The binder covers a largely polar stretch of strands, loops and short helical segments, dotted with aromatic side chains, on a peptidoglycan binding-like domain-containing protein from Streptomyces. The binder is a 93-residue miniprotein that meets this surface with its first and fourth helices.

Target sequence: MQTPLAHECFIQGGDQLMLAGRKITTMAAAIALGVGLAVAGPTASAQAATCSYTYNNTTGYAFAGHYSGWTAVPSKTVVTSSGAEAQCLLKEIGYSITVDGVFGPNSQAVMKEFQRKVNGSPWRAGLAVDGMPGPESWEWLRWYAWDF

Starting binder: SSEKRMEIAQAMLSSIAILKQMDSPNAEEMNKILDEIKELLEKAVASKSEEEKQKIKEEILEKIKELEELAKDEPDILIEIQELKNDANEYFA

Modelled complex:
């Protein structure tokens, strides 16, 4: 718990003050503080975009913070936690993919590339190359993201 | 396992955060319920009593039913509520 109080006050340390008077601004303005930071709240896609990877040493499977199950089929058109999870795992594996929670055509194309990859040698996974996670694909995504 | 249960709780918090940002005519009422689910989940994570966890499970599932009713005409939101519901059932399994 570090509070860089200084980090807001260095600048001023009130001290620049001013001493006789009246000029500067301030800082306060600037110092301000009150100049509110315009913090945009997150959108659903922005919430989906954070990948918080955990690599479970007991199971050998990765988790990216959004969906912990093995069976969800992500929506192709709206944000879902399972869409965000699959995108995060594909990104961890090394694919170029946008993480926004919407498992659209680009995500589906990357997923097909992954399914073809694990269907090849040496693993011969036998997955349908349909561009969507299913029960067997979820296991391969989580295993591959953990191992590599 | 304890590690798996913590993963599920994190996924539930993510689903709650996603749901709170989705556009809905019932957003204020739904966000209140989502905050209540979040508080219940945090209490379950901290609890050492299986009896207390079972009561918390029942409360969370009742609140998810309330969310489903509020979102009954919004299929996009119902998809995410279903993922939250599945996670809740698994967390307490």
């Amino acid at each position: 718990m570090q509070t860089p109080l200084a980090h807001e006050c260095f600048i001023q340390g009130g001290d620049q003050l001013m001493l006789a008077g009246r000029k500067i601004t301030t800082m306060a303005a600037a110092i301000a503080l009150g100049v509110g930071l315009a913090v945009a709240g997150p959108t659903a896609s922005a919430q989906a975009a954070t990948c918080s990877y955990t690599y479970n040493n007991t199971t050998g499977y990765a988790f990216a913070g959004h969906y912990s199950g093995w069976t969800a089929v992500p929506s192709k058109t709206v944000v879902t936690s399972s869409g965000a999870e699959a995108q995060c795992l594909l990104k961890e594996i090394g694919y170029s993919i946008t993480v926004d929670g919407v498992f659209g055509p680009n995500s589906q194309a990357v997923m097909k590339e992954f399914q073809r990859k694990v269907n090849g040698s040496p693993w011969r996974a036998g997955l349908a190359v349909d561009g969507m996670p299913g029960p067997e694909s979820w296991e391969w995504l989580r295993w591959y993201a953990w191992d590599f | 396992s304890s590690e798996k249960r913590m993963e599920i709780a994190q996924a539930m918090l993510s689903s709650i955060a996603i749901l709170k940002q989705m556009d809905s005519p019932n957003a204020e009422e739904m966000n209140k319920i989502l905050d209540e689910i979040k508080e219940l989940l945090e209490k379950a994570v901290a609890s050492k009593s299986e009896e207390e966890k079972q009561k918390i499970k029942e409360e969370i599932l009742e609140k998810i039913k309330e969310l489903e009713e509020l979102a009954k005409d919004e299929p996009d939101i119902l998809i995410e509520i279903q993922e939250l519901k599945n996670d809740a059932n698994e967390y307490f399994a």

All structures and outcomes here are computed, with nothing measured in a lab. Every mutation is in the binder, and each mutant is compared with the parent sequence, the best design up to that point.

S14, in helix 1, hydrogen-bonds to target H66. Does S14N bind more tightly or more loosely? Far more loosely, the prediction says, and no reliable pose emerges. Asparagine can also hydrogen-bond, but may be too long for the spacing that suits serine.

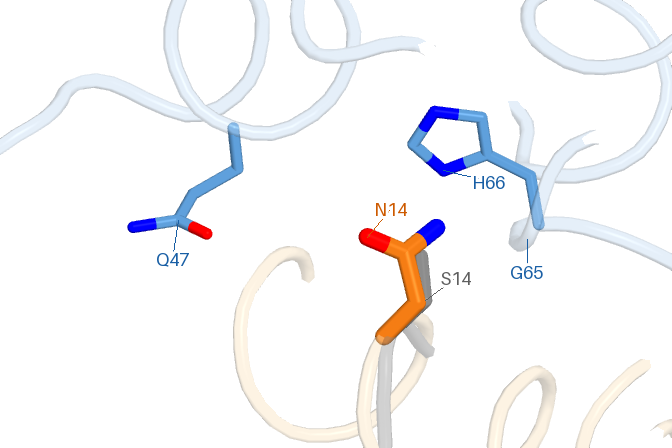
S14N overlaid on the parent pose, with the old side chain gray, the new one orange, and target Q47, G65 and H66 blue. The close-ups each come from a single predicted structure, whose polar contacts are dashed; a bond that most other predictions lack is treated as absent in the text.

What does K4Q+A11P+E80R do to affinity, given that K4 hydrogen-bonds to the target's S68 backbone, A11 rests on its F63 and Y67, and E80 hydrogen-bonds to its S81? It lowers predicted affinity sharply, leaving the binder's placement uncertain. Proline may kink helix 1, though either charge change could also contribute.

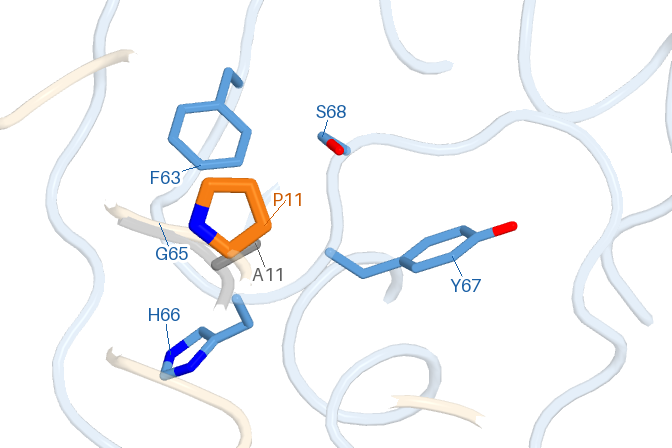
A11P overlaid on the parent pose, near target F63, Y67 and S68.

I8 grazes target S68, S15 hydrogen-bonds to target S81, and loop residue M22 brushes target A44 and V79. Should I worry about I8L+S15A+M22F? Yes, binding is predicted to worsen greatly, with no dependable pose. The lost hydroxyl and the bulky new ring are both suspects.

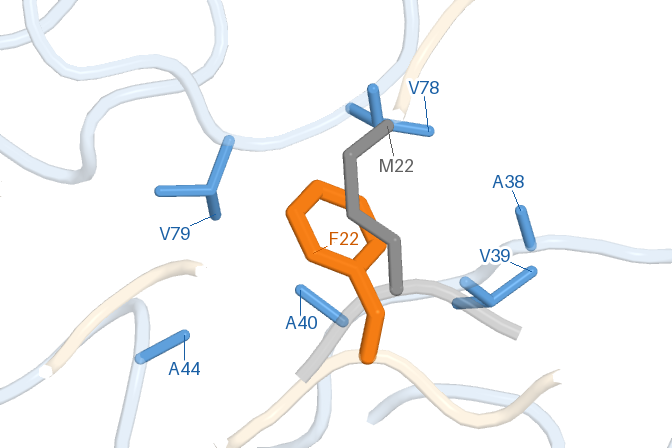
M22F near target A44, V78 and V79.

E7 lies against target F63, I8 skims target S68, and E90 has no lasting contact. Is E7D+I8T+E90D a tighter or looser binder? Much looser in the model, which finds no convincing complex. All the replacements are smaller and less favorable in helices, so reach or stability may suffer.

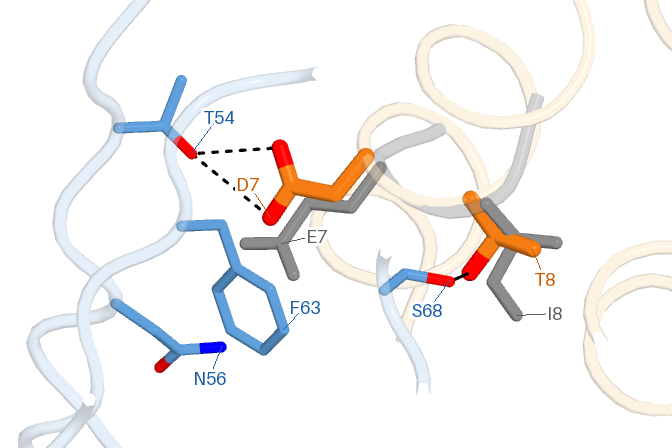
E7D and I8T near target T54, N56, F63 and S68.

A17 sits against target Q47, so how does A17K affect affinity? Computed affinity falls steeply, and the pose becomes uncertain. A long, charged side chain probably cannot fit where a methyl group does.

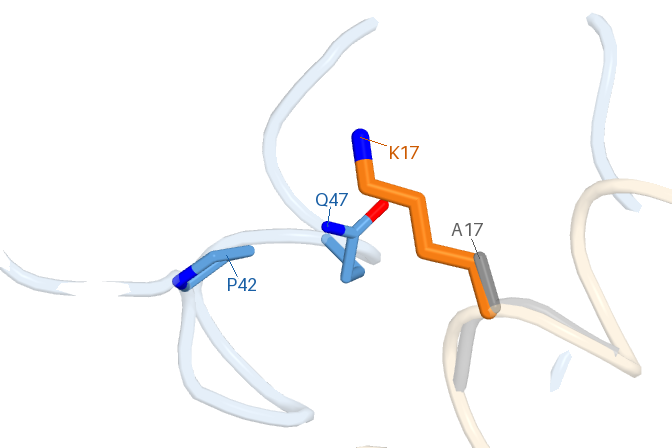
A17K overlaid on the parent pose, near target P42 and Q47.

Could E7I, which replaces the glutamate lying on target F63, wreck binding? Yes, a large loss is predicted. I7 packs against target T54 and F63, and binder D87 gains a hydrogen bond to target S68. But K4 loses its backbone bond, and Q10 and A11 leave target F63, suggesting that the branched side chain shifts helix 1.

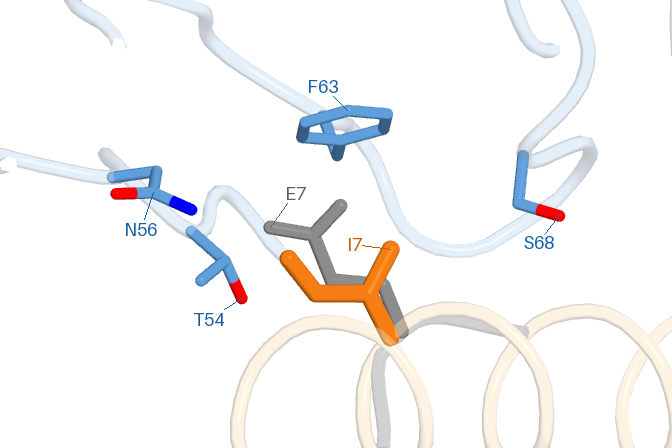
E7I near target T54, N56, F63 and S68.

E3 grazes target N56 and T58, E83 hydrogen-bonds to target S81 and S82, and E90 makes no steady contact. Does E3H+E83Q+E90G tighten or loosen binding? It is expected to loosen it greatly, and no clear pose forms. Glutamine may accept the serines' hydrogen bonds less well, and glycine may fray helix 4.

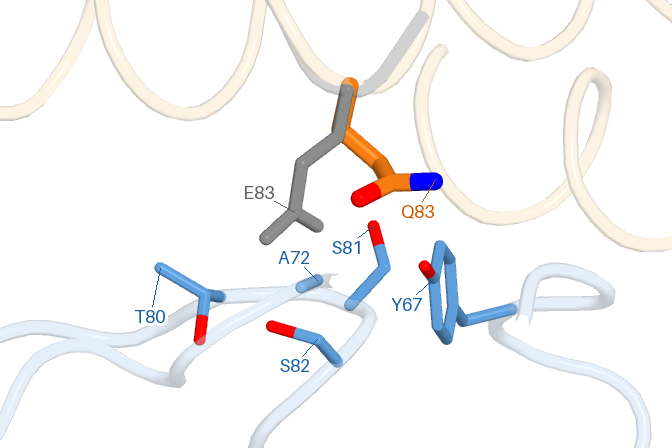
E83Q overlaid on the parent pose, near target Y67, S81 and S82.

What happens to affinity with I8M+Q10K+E83Q, when I8 brushes target S68, Q10 lies on target F63 and G65, and E83 bonds to target S81 and S82? The prediction drops sharply, without a trustworthy pose. E83Q is shared with the previous mutant, but is never tested alone.

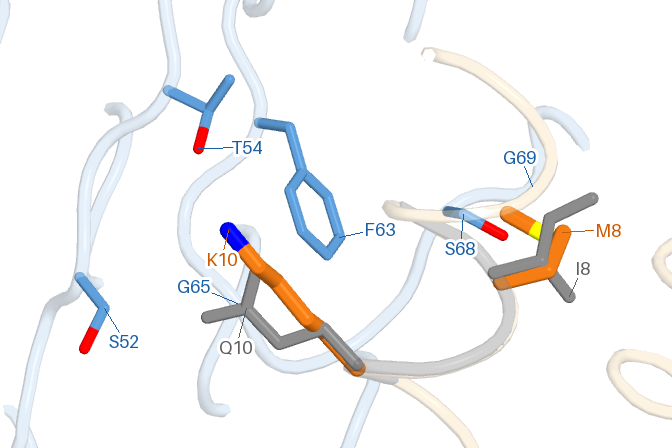
Q10K and I8M overlaid on the parent pose, near target F63, G65 and S68.

Is K4L cause for concern, since K4 hydrogen-bonds to the target's S68 backbone? Yes, modelled binding is far worse. L4 only skims target N56 and F63, while Q10 and A11 lose F63, although D87 gains a bond to target S68. Leucine's side chain cannot donate a hydrogen bond, which likely explains the loss.

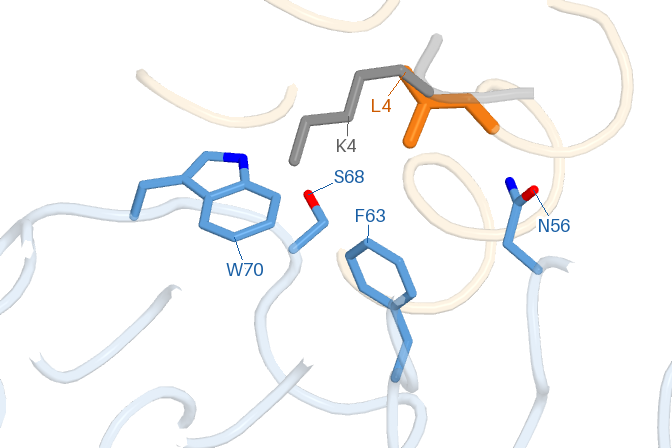
K4L near target N56, F63, S68 and W70.

Does K4R, replacing that same backbone-bonded lysine, bind more tightly or more loosely? Far more tightly, by prediction, and it becomes the parent sequence. R4 keeps the backbone bond and also packs against target S68, probably helped by its long reach and flat guanidinium group. A11 moves off target F63 and gains S68, Q10 also leaves F63, and E83 trades a bond to target S81 for packing on target Y67. D87 bonds to target S68, but it does so with E7I and K4L too, so that alone cannot explain the gain.

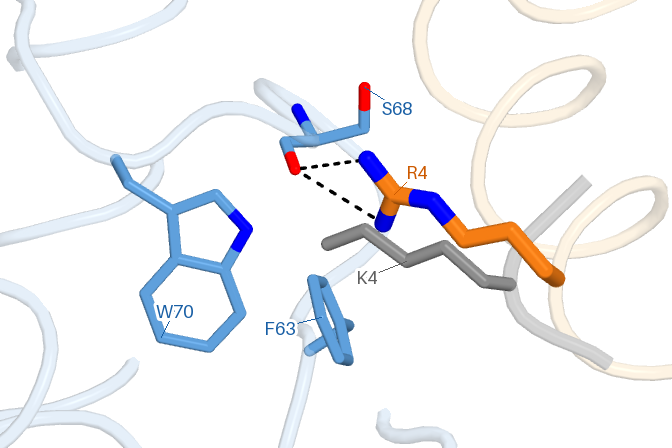
K4R near target F63, S68 and W70.

In this parent, E7 hydrogen-bonds to target N56 as well as lying on target F63. What does E7V do to affinity? It lowers the computed affinity greatly. V7 packs on target T54 and F63 but cannot bond to N56, and R4 loses its hold on target S68. As with isoleucine, a branched hydrophobe here seems to dislodge position 4.

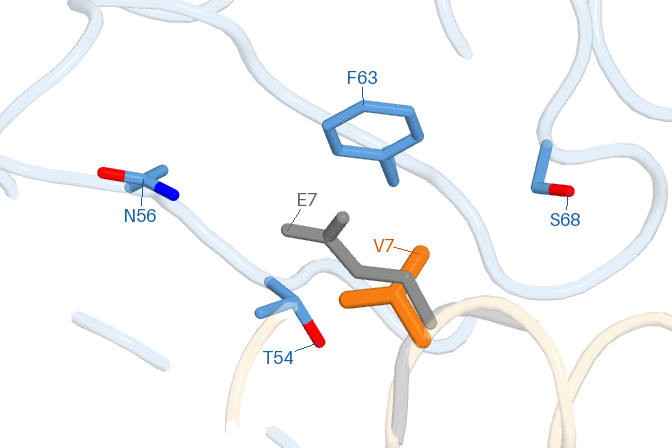
E7V near target T54, N56, F63 and S68.

R4 holds target S68, Q10 now just brushes target S52, T54 and G65, and E80 bonds to target S81. Should R4M+Q10E+E80Q worry me? Yes, predicted binding is much weaker, with no settled pose. Methionine cannot make arginine's backbone bond, though the other mutations may share the blame.

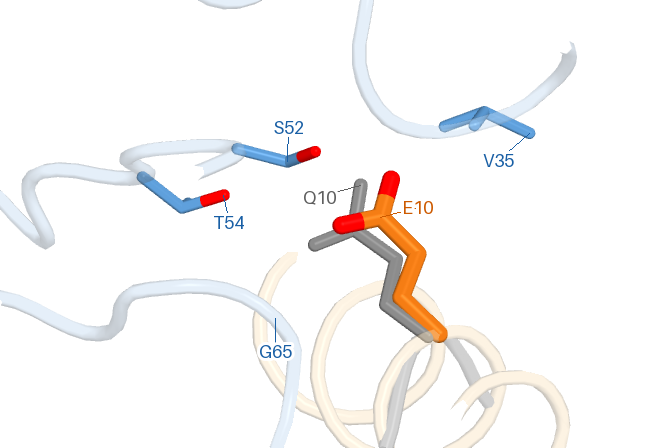
Q10E overlaid on the parent pose, near target S52, T54 and G65.

Q10 grazes target S52, T54 and G65, M22 grazes target V79, and D42's predecessor in helix 2, E42, has no steady contact. Is Q10N+M22Q+E42D tighter or looser? Tighter in the model, and all three mutations enter the parent sequence. N10 lightly touches target T54 and G65, Q22 lightly touches target A44 and V79, and D42 stays clear. These contacts do not explain the gain, and no single mutation can be credited.

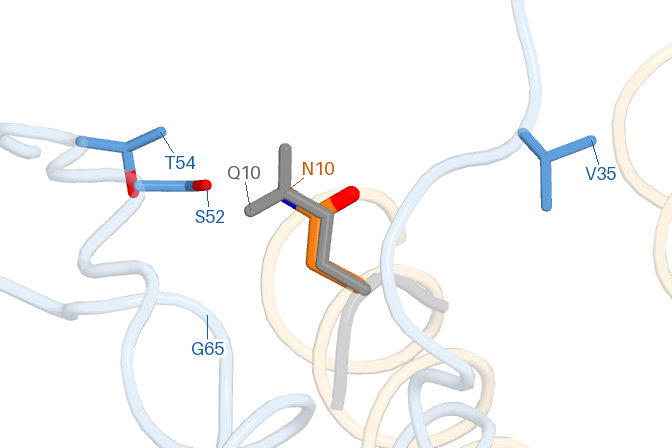
Q10N near target S52, T54 and G65.

What does R4M alone do to affinity, with R4 both bonded to and packed against target S68? It cuts predicted affinity sharply. M4 settles on target F63 instead. Together with K4L, this suggests that position 4 needs a long, positively charged hydrogen-bond donor.

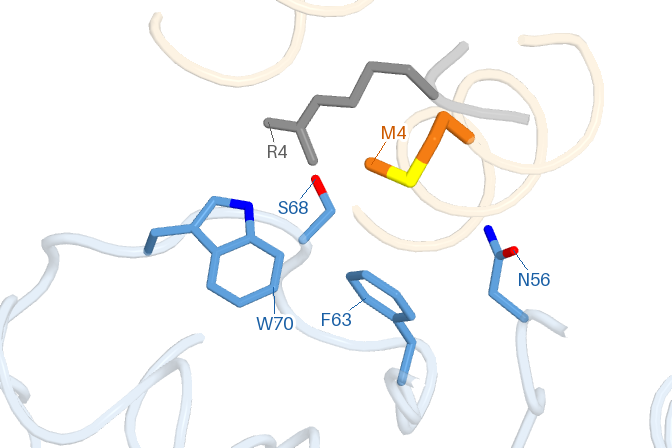
R4M near target N56, F63, S68 and W70.

R4 holds target S68, S15 now barely reaches target H66 and S81, and D76 rests on target V78. Might R4F+S15G+D76W spoil binding? Yes, it is expected to be far worse, and the placement is unreliable. Losing the donor at position 4 could suffice, but glycine's flexibility or tryptophan's bulk may add to it.

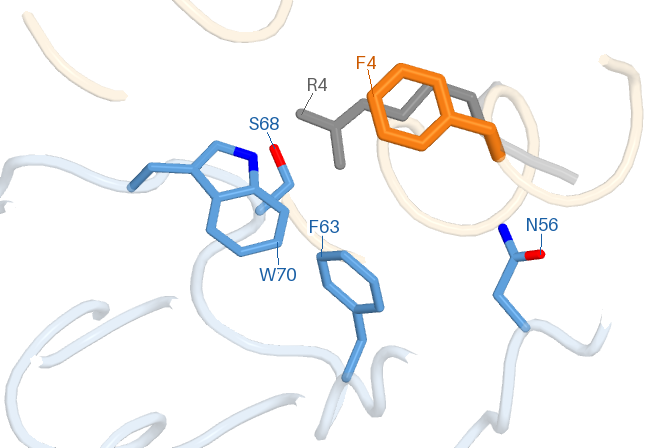
R4F overlaid on the parent pose, near target F63, S68 and W70.

N10 skims target T54 and G65, S14 bonds to and packs on target H66, and D87 bonds to target S68. Does N10A+S14K+D87N bind more tightly or more loosely? Far more loosely, as computed, with no credible pose. Crowding at position 14 would fit the S14N result, though this mutant does not isolate it.

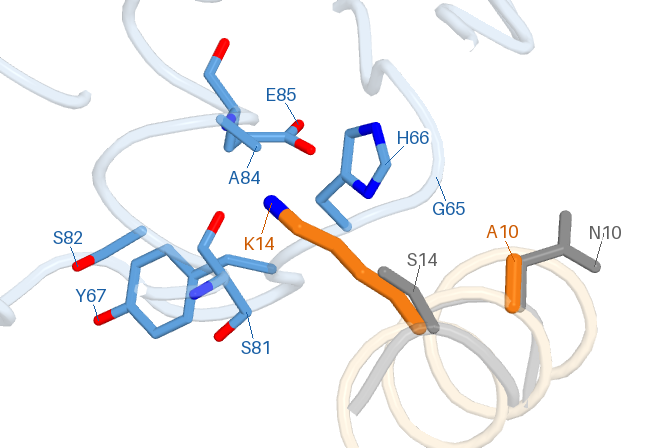
S14K and N10A overlaid on the parent pose, near target G65, H66 and Y67.

The best design carries K4R+Q10N+M22Q+E42D. It has a confidently modelled interface and is predicted to bind far better than the start.

Final binder: SSERRMEIANAMLSSIAILKQQDSPNAEEMNKILDEIKELLDKAVASKSEEEKQKIKEEILEKIKELEELAKDEPDILIEIQELKNDANEYFA

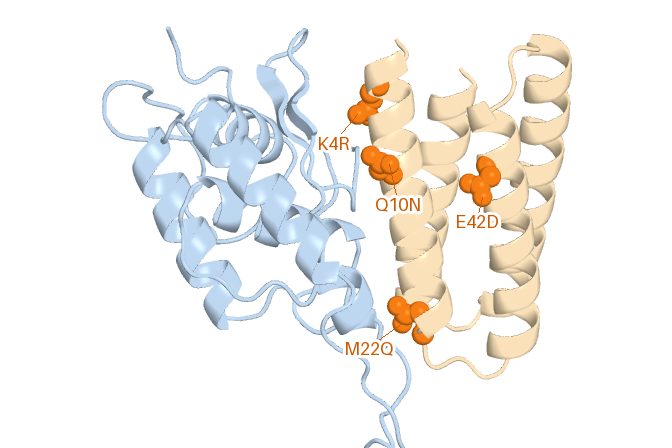
The final complex, with the target pale blue, the binder pale orange, and side chains that differ from the start as orange spheres.

So what does this target want from a binder? The predictions favor arginine at position 4, bonding to the target's S68 backbone, and glutamate at 7, bonding to its N56 while lying on F63. They favor small side chains further along helix 1, with S14 at target H66 and A17 at target Q47.

The remaining contacts have less direct support, because none is mutated alone. E3 meets target N56 and T58, A11 target Y67 and S68, I18 target V79 and S81, and Q21 target P42 to A44. Helix 4 offers acidic side chains, with D76 on target V78, E80 bonded to target S81, E83 on target Y67, and D87 bonded to target S68.

The predictions argue against hydrophobic replacements at 4 or 7, even when these find new packing, and against longer side chains at 14 or 17. Proline or glycine in the contacting helices and loss of helix 4's acidic groups also look risky, though they appear only in combinations.